User: The target is Galectin, from Ranoidea.
Target sequence: MAADGVVLNHLNLQSGHCVEVKAIIPEGCKGFAINLGKDHKNYLLHFNARFDLHGDTHKIVCNSKEDNAWGVEQRESFFPFQEGSETSICFKYDKDKINVQLSSGENFSFPARFPSDVISFLSLEGIQLKCLTLE
Starting minibinder: MDEELKEVVKDFEEWRKELSEADNGKDVTLSVKNATPEEIQEALEFMIEIFNEKAKEAGKSGDSDKFRTTIELQ

In silico complex, binder last:
Amino acid sequence: MAADGVVLNHLNLQSGHCVEVKAIIPEGCKGFAINLGKDHKNYLLHFNARFDLHGDTHKIVCNSKEDNAWGVEQRESFFPFQEGSETSICFKYDKDKINVQLSSGENFSFPARFPSDVISFLSLEGIQLKCLTLE
Amino acid sequence: MDEELKEVVKDFEEWRKELSEADNGKDVTLSVKNATPEEIQEALEFMIEIFNEKAKEAGKSGDSDKFRTTIELQ
Repeated sequence: MAADGVVLNHLNLQSGHCVEVKAIIPEGCKGFAINLGKDHKNYLLHFNARFDLHGDTHKIVCNSKEDNAWGVEQRESFFPFQEGSETSICFKYDKDKINVQLSSGENFSFPARFPSDVISFLSLEGIQLKCLTLE
Repeated sequence: MDEELKEVVKDFEEWRKELSEADNGKDVTLSVKNATPEEIQEALEFMIEIFNEKAKEAGKSGDSDKFRTTIELQ
């Protein structure tokens, strides 16, 4: 599928801006990820939905990555995703955190663990992009 | 279901002209049909360019009005 594995550089997502990712979760998906940061070695947020991955079943696991070193995981108590379904996830950058809003109604925040004036990098893993909105 | 020719919308200058002529502001939507992975990547980068340009213009004028750039992949 042409839209899975999307990697975008040169984003200029500043504090107060949002990105919404609307995508299809493939049948048989073991997990997908949406990454926001500076580049492939520096994620302010690694949003990882695990259907069956790394010993986790139906778990949202978020982390940061700095100079290719993972930080401390943050785990959520909900998992509103289904294989073969469409999903929409909205990320709002607020300079000390990223706010995450799921289309099912759940939300949480993830702290910005290293300084960044903008989010310049977005990548998708294991999910098929249908619509991207910048606001 | 009609069988359609695979067509590639690749002329970004044509899109830029159409947006300039039809849309005087805040919300821009790009639709991409029957595109190769490379063409989808190019369209996404073009959408980012539009968003960045709009954000820069809003910052210069102090305009707090929101704007939205959307790309739909079909």
All the structures and effects discussed here are what a structure prediction model expects, not measurements, and real binding may differ. Round 1 is M1S + I40Q + F67V. In the binder, M1 is in a loop away from the target, I40 on helix 2 just reaches the target's A3, and F67, in a loop, lightly meets the target's L134 and E135. Gain, loss or neutral for predicted binding?

Reply: Neutral, by prediction, so the starting design remains the reference. S1 still makes no contact, while Q40 and V67 keep the same light touches. Elsewhere, R68 loses its salt bridge with the target's E135, but L44 gains contact with L132. The likely reason for so little effect is that all three positions sit at the margin of the interface.

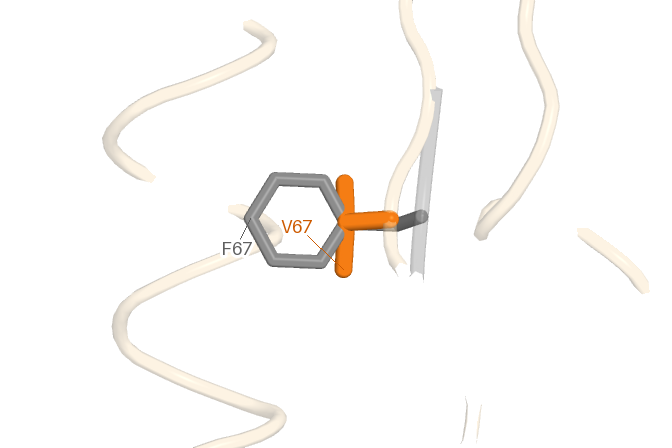
Close-up of F67V, old side chain in gray and new one in orange, with no target residue near enough to be drawn. Here and below, any dashes link polar atoms that lie close in one sampled model; the description keeps to bonds found in a majority of the models.

User: Round 2 keeps two of those changes and swaps the third: I40Q + F67V + T69H. T69 is on strand 2 of the binder, where its backbone hydrogen-bonds with the backbone of the target's L134. Does this help or hurt predicted binding?

Reply: It hurts, according to the prediction, and the reference stays put. H69 keeps the backbone pairing with L134, since that doesn't depend on the side chain. Q40 loses its touch on A3, and L44 trades V6 for L132. As I40Q and F67V were also in the neutral round 1, T69H falls under suspicion, but the contacts show no clear fault in it.

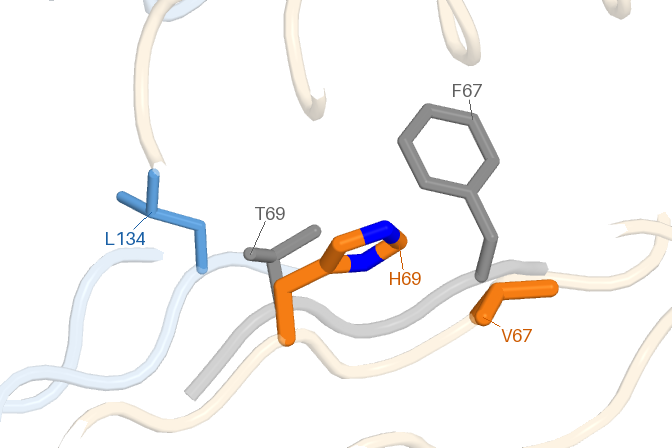
Close-up of T69H and F67V, with the target's L134 in blue.

User: Round 3 is P37V + R68E + L73V. P37, on helix 2, touches nothing on the target. R68, on strand 2, rests against the target's T133 and E135 and forms a salt bridge with E135. L73, on the same strand, lies against L129 and K130 and pairs with K130 through its backbone. Is this bad news for predicted binding?

Reply: Yes, very bad news in the prediction, and the reference is unchanged. The model can't place this variant on the target with any confidence, so there are no new contacts to read. R68E probably contributes: it swaps a positive charge for a negative one beside the target's negative E135. The round can't separate that from the other two changes.

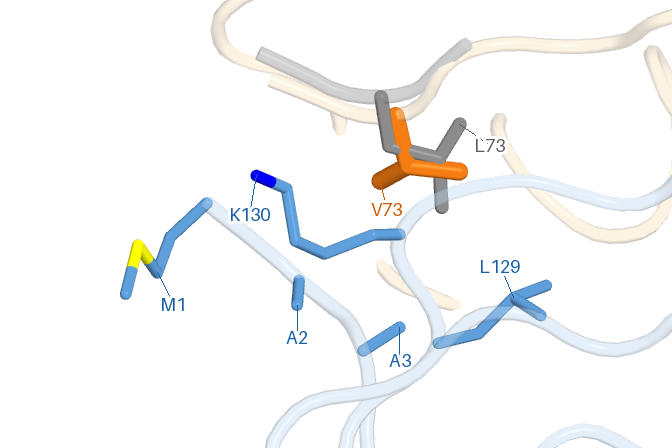
Close-up of L73V, with the target's M1, A2, A3, L129 and K130 in blue.

User: Round 4 returns to T69H, now as G59K + T69H + I71L. G59, on helix 2, has no contact. I71, on strand 2, pairs backbone to backbone with the target's L132 and also rests its side chain on it. How would you label this one: gain, loss or neutral?

Reply: Gain, by prediction. All three changes carry forward into a new reference. Both strand pairings survive, although L71 no longer rests its side chain on L132. On helix 2, I48 adds contact with the target's L134, L44 swaps V6 for L132, and N52 moves its hydrogen bond from the backbone of H10 to that of L11. The contacts don't say which change matters most. They do show that H69 can be tolerated in this setting.

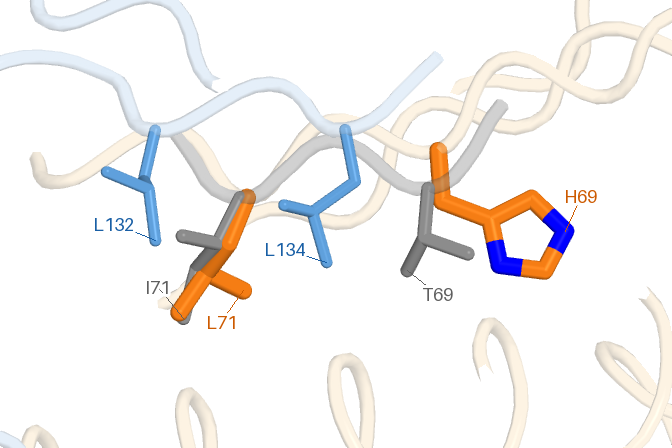
Close-up of I71L and T69H, with the target's L132 and L134 in blue.

User: Round 5 is A55N + R68Y + E72Y. A55, on helix 2, lightly meets the target's Q14 and H17. R68 now has salt bridges with both E20 and E135 and rests on T133. E72, on strand 2, lies against C131. Does the trio help or hurt?

Reply: It hurts badly in the prediction, and the round 4 design stays the reference. The modelled complex is too uncertain to yield contacts. Tyrosine has no positive charge to offer E20 and E135, so losing R68 is a plausible part of the damage, though all three changes came together.

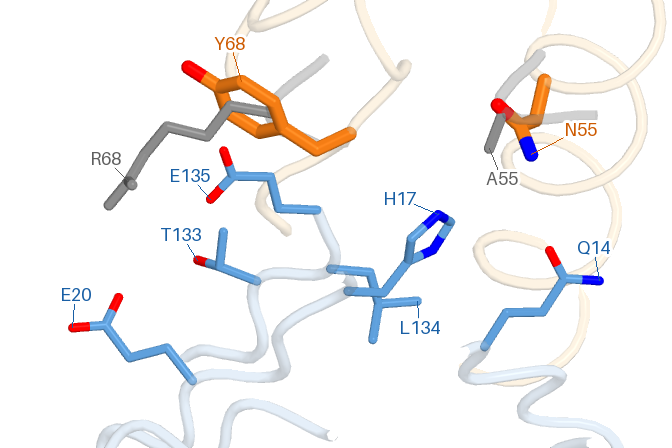
Close-up of R68Y and A55N, with the target's Q14, H17, E20, T133, L134 and E135 in blue.

User: Round 6 stays on helix 2: I48M + F51L + A55T. I48 lies against the target's L8, L11 and L134, and F51 against H17, L134 and E135. A55 has its light touch on Q14 and H17. Would this be bad news for the binder?

Reply: Yes, the prediction is worse, and the reference holds. M48 keeps L134 but exchanges L8 and L11 for N12 and L13. L51 meets the same residues as before, and T55 touches only H17. Q41 also loses its hydrogen bond to the backbone of V7, and M47 its contact with L132. The longer, more flexible methionine may fit the leucine patch less well than isoleucine does.

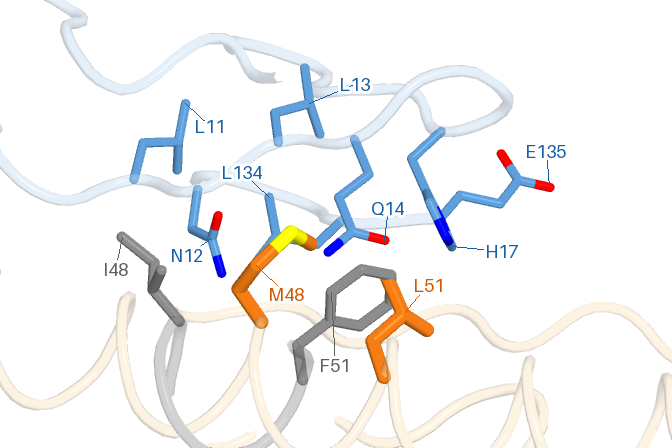
Close-up of I48M and F51L, with the target's L11, N12, L13, Q14, H17, L134 and E135 in blue.

User: Round 7 is I40L + A55F + E72Y. In the reference, I40 now rests on the target's A3, A55 grazes Q14 and H17, and E72 lies against C131. Gain, loss or neutral?

Reply: Loss, and a large one by prediction, so nothing is carried forward. L40 leaves A3 for a faint touch on V6. F55 makes firmer contact with H17, and Y72 stays against C131, yet N52 loses its hydrogen bond to the backbone of L11. Perhaps phenylalanine is too bulky at 55, but the round doesn't isolate it.

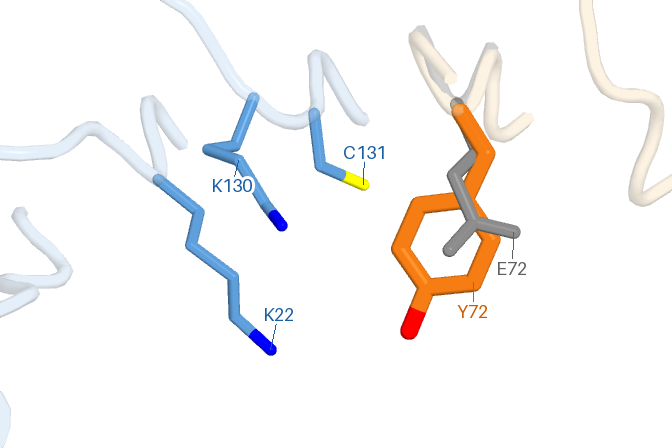
Close-up of E72Y, with the target's K22, K130 and C131 in blue.

User: Round 8 is F51Y + F67Y + L73A. F51 sits against H17, L134 and E135. F67 lightly meets L134 and E135. L73 covers A3, L129 and K130, besides its backbone pairing with K130. Does this help or hurt predicted binding?

Reply: It is predicted to hurt, and the reference stays. Y51 gains a hydrogen bond to H17 and still meets L134 and E135, while Y67 changes little. A73 keeps only the backbone pairing, and M47 loses L132. The small alanine gives up leucine's greasy contacts, which may outweigh the new hydrogen bond.

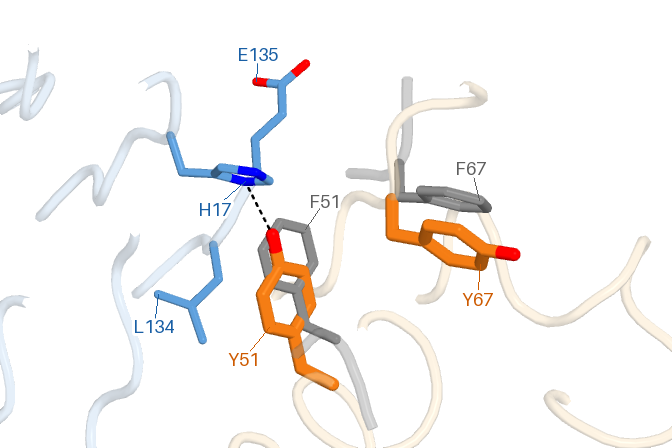
Close-up of F51Y and F67Y, with the target's H17, L134 and E135 in blue.

User: Round 9 is I40N + I48A + F51I. I40 rests on A3, I48 on L8, L11 and L134, and F51 on H17, L134 and E135. Is that bad news?

Reply: Yes, strongly so in the prediction, and the reference doesn't move. No trustworthy placement on the target comes out of the model. All three changes shrink a hydrophobic side chain or replace it with a polar one, so a weakened greasy core on helix 2 is the likely cause.

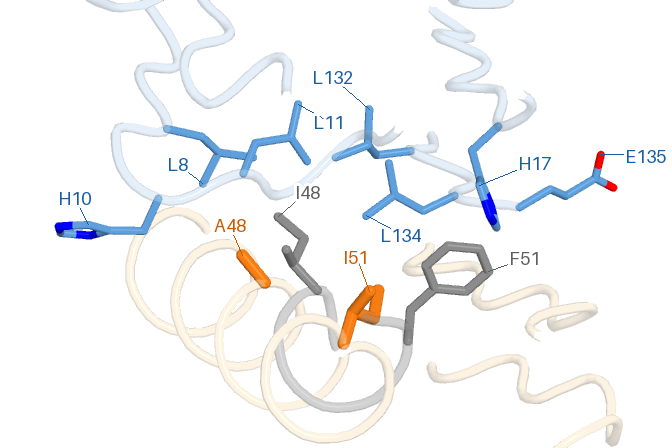
Close-up of I48A and F51I, with the target's L8, H10, L11, H17, L132, L134 and E135 in blue.

User: Round 10 is L44H + F67L + L73M. L44, on helix 2, lies against the target's L8, L129 and L132. F67 has its light touch on L134 and E135, and L73 covers A3, L129 and K130. What label does this earn?

Reply: Loss, again a large one by prediction, with no change of reference. H44 keeps L8 and L132 but drops L129. M73 keeps L129, K130 and the backbone pairing but drops A3, while L67 behaves like F67. A polar histidine among leucines is a plausible culprit, though L73M may share the blame.

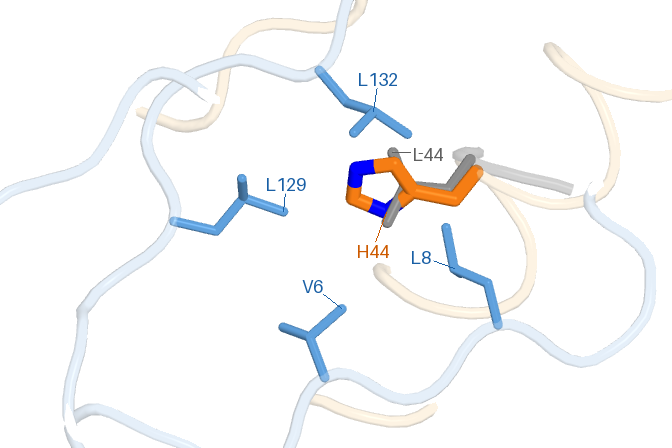
Close-up of L44H, with the target's V6, L8, L129 and L132 in blue.

User: Round 11 is M47L + F51K + L71I. M47, on helix 2, rests on L132 and L134, and F51 on H17, L134 and E135. L71 has only its backbone pairing with L132, and this change restores the original isoleucine. Help or hurt?

Reply: Hurt, by prediction, and the reference is kept. L47 barely reaches L132 and loses L134. K51 loses H17, while I71 regains its side-chain contact with L132. K59 gains a hydrogen bond to the target's Q14, but R68 loses its salt bridge with E20. Replacing aromatic F51 with a charged lysine probably costs hydrophobic contact.

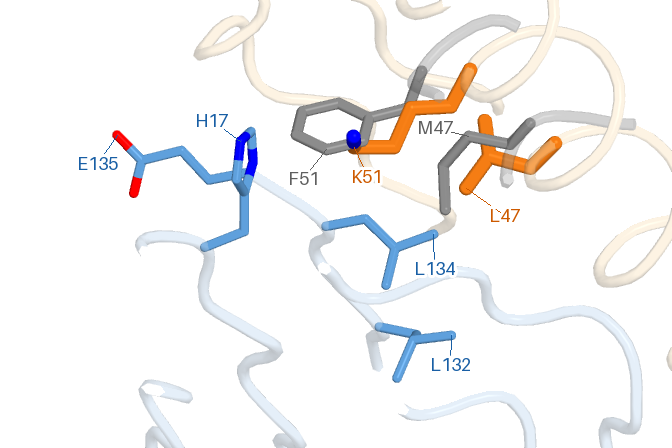
Close-up of F51K and M47L, with the target's H17, L132, L134 and E135 in blue.

User: Round 12 brings in three tyrosines: L44Y + R68Y + L71Y. L44 rests on L8, L129 and L132, R68 holds E20 and E135 by salt bridges and rests on T133, and L71 pairs with L132 through its backbone. Bad news for the binder?

Reply: Yes, very bad news as predicted, and the reference stands. The model finds no binding arrangement it can trust. Losing the positive charge at 68 is again a plausible factor, as in round 5, but the bulky rings at 44 and 71 can't be ruled out.

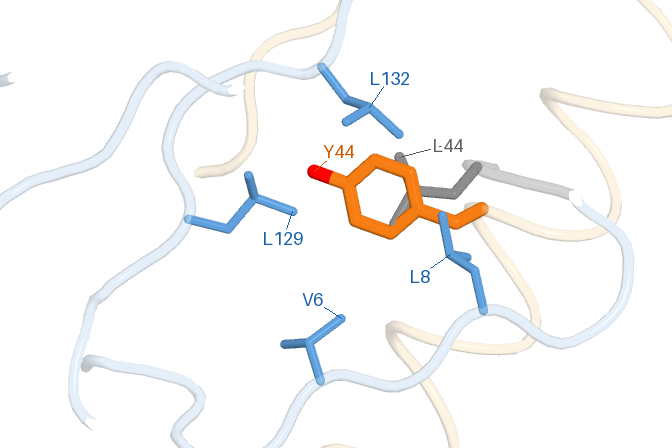
Close-up of L44Y, with the target's V6, L8, L129 and L132 in blue.

User: Round 13 is Q41A + H69M + L71E. Q41, on helix 2, hydrogen-bonds through its side chain to the backbone of V7. H69 and L71 pair with L134 and L132 through their backbones. Gain, loss or neutral?

Reply: Loss, large in the prediction, so the reference remains. A41 only brushes V7 and L8, having no side chain that can hydrogen-bond. Both strand pairings persist, and the binder's E45 gains hydrogen bonds to the backbones of N9 and H10, but M47 loses L132 and I48 loses L8. Intact strand pairing evidently isn't enough; the lost Q41 bond and a charge at 71 are both possible causes.

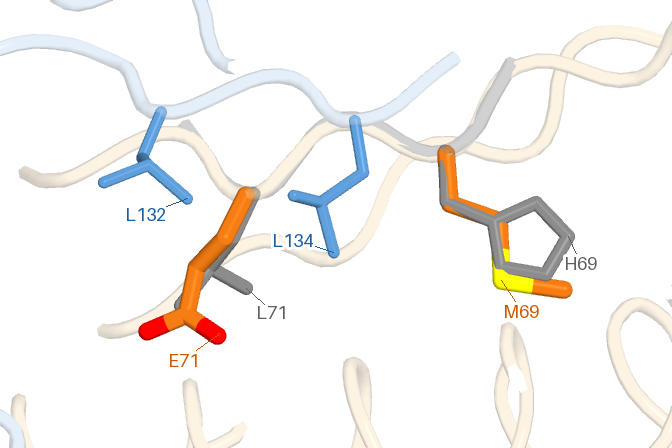
Close-up of H69M and L71E, with the target's L132 and L134 in blue.

User: Round 14 is N52H + A55V + F67V. N52, on helix 2, rests on N12 and hydrogen-bonds to the backbone of L11. A55 grazes Q14 and H17, and F67 grazes L134 and E135. Does this help or hurt?

Reply: It helps, by prediction, and all three changes join the reference. H52 still rests on N12 and now hydrogen-bonds to the backbones of both L11 and N12. V55 makes firmer contact with H17, although F51 lets go of that residue. K59 gains a hydrogen bond to Q14, and V67 touches what F67 did. A likely reason is the better fit of H52 and V55 against the target's loop and H17, but the round doesn't separate them.

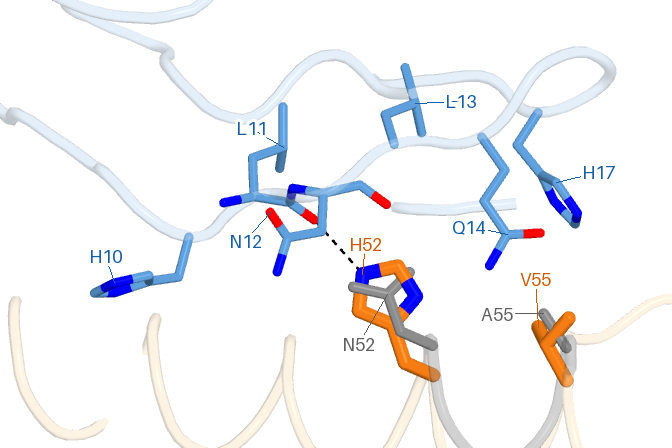
Close-up of N52H and A55V, with the target's H10, L11, N12, L13, Q14 and H17 in blue.

User: Round 15 is I40Q + E49A + T70S. I40 rests on A3, E49 on helix 2 touches nothing, and T70 on strand 2 hydrogen-bonds to the target's T133. Is this bad news?

Reply: Neither bad nor good; the prediction is about level, and the reference stays as it is. Q40 loses A3, and L73 no longer rests on K130. S70 keeps the hydrogen bond to T133 and also rests on it. Serine has the same hydroxyl group as threonine, which probably explains the easy swap.

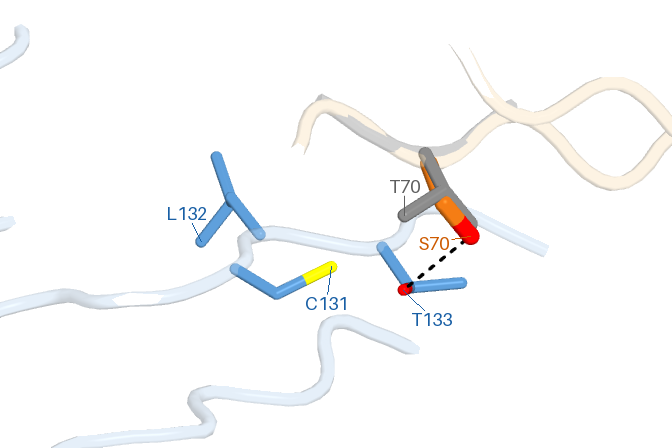
Close-up of T70S, with the target's C131, L132 and T133 in blue.

User: Round 16 repeats T70S in new company: N24P + K56A + T70S. N24, in a loop, and K56, on helix 2, are both clear of the target. What label this time?

Reply: Neutral, by prediction, and the reference is unchanged. P24 and A56 remain clear of the target, and S70 again both bonds to T133 and rests on it. With two positions off the interface and a hydroxyl kept at the third, little is expected to shift.

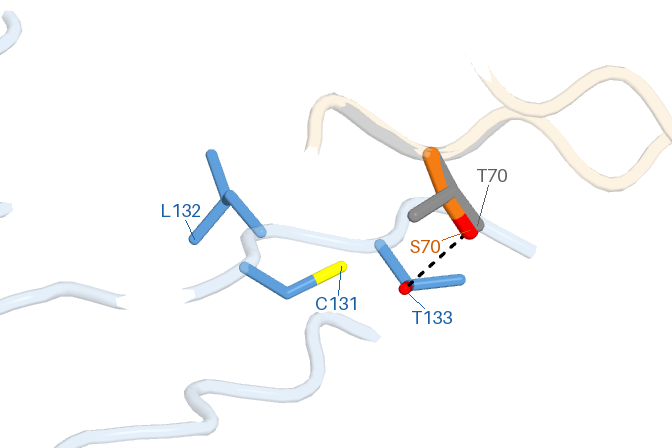
Close-up of T70S, with the target's C131, L132 and T133 in blue.

User: Round 17 is K6T + P37A + T70S. K6, in a loop, and P37, on helix 2, have no contact, and T70 has its hydrogen bond to T133. Help or hurt?

Reply: Neither, according to the prediction, so the reference stays. T6 and A37 make no contact, and S70 does as it did before. The extra contact with T133 brings no predicted advantage in any of its three rounds.

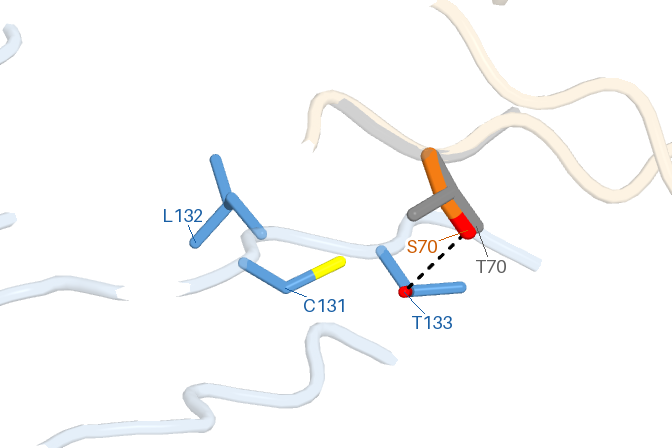
Close-up of T70S, with the target's C131, L132 and T133 in blue.

User: Round 18 is T36V + P37V + Q41R. T36, in a loop, and P37 touch nothing, while Q41 hydrogen-bonds to the backbone of V7. Would this be bad news?

Reply: Yes, severely so in the prediction, and the reference keeps its place. The model gives no dependable pose. Arginine is larger than glutamine and charged, so it may not fit where Q41 meets V7, but P37V also appeared in the failed round 3, and the contacts can't settle which change is responsible.

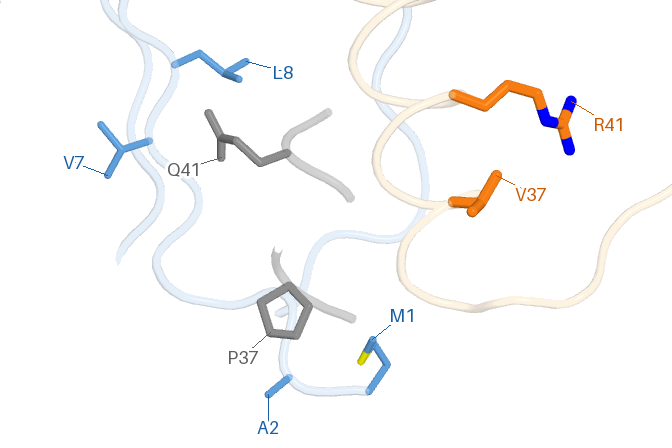
Close-up of Q41R and P37V, with the variant laid onto the earlier design's pose and the target's M1, A2, V7 and L8 in blue.

User: That closes the series. Which design is best, and what does this target want from a binder?

Reply: The round 14 design is best, and its predicted binding is far better than the starting design's. It carries G59K, T69H and I71L from round 4, and N52H, A55V and F67V from round 14.
Final design: MDEELKEVVKDFEEWRKELSEADNGKDVTLSVKNATPEEIQEALEFMIEIFHEKVKEAKKSGDSDKVRHTLELQ

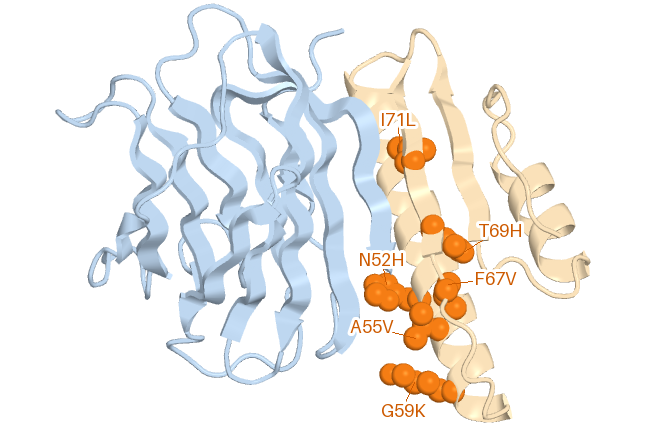
The whole final complex, target in pale blue and binder in pale orange, with the side chains that differ from the start as orange spheres.

The predictions favor a greasy face on helix 2, set against the target's L8, L11, L129, L132 and L134. L44, M47, I48 and F51 supply it, and every round that altered one of them came out worse, though always alongside other changes. Polar, charged or shrunken side chains look risky there. Q41 is best kept for its hydrogen bond to the backbone of V7. Further along the helix, H52 suits the backbone of L11 and N12, and a modest hydrophobic such as V55 suits H17; asparagine, threonine and phenylalanine at 55 all sat in losing rounds.

On strand 2, the backbone pairing with the target's K130, L132 and L134 forms a frame, but it doesn't secure binding alone. Position 68 wants a positive charge near E135, since glutamate and tyrosine there both came with large predicted losses. Position 73 favors leucine over valine, alanine or methionine, though none of those was tried alone, and 70 accepts serine or threonine. Leucine at 71 is in the best design, but why it might beat isoleucine is unclear, and histidine at 69 has a mixed record. E72 is safer left alone than turned into tyrosine. The freest positions are those off the interface, though P37V, present in two failed rounds, is a reason for care even there.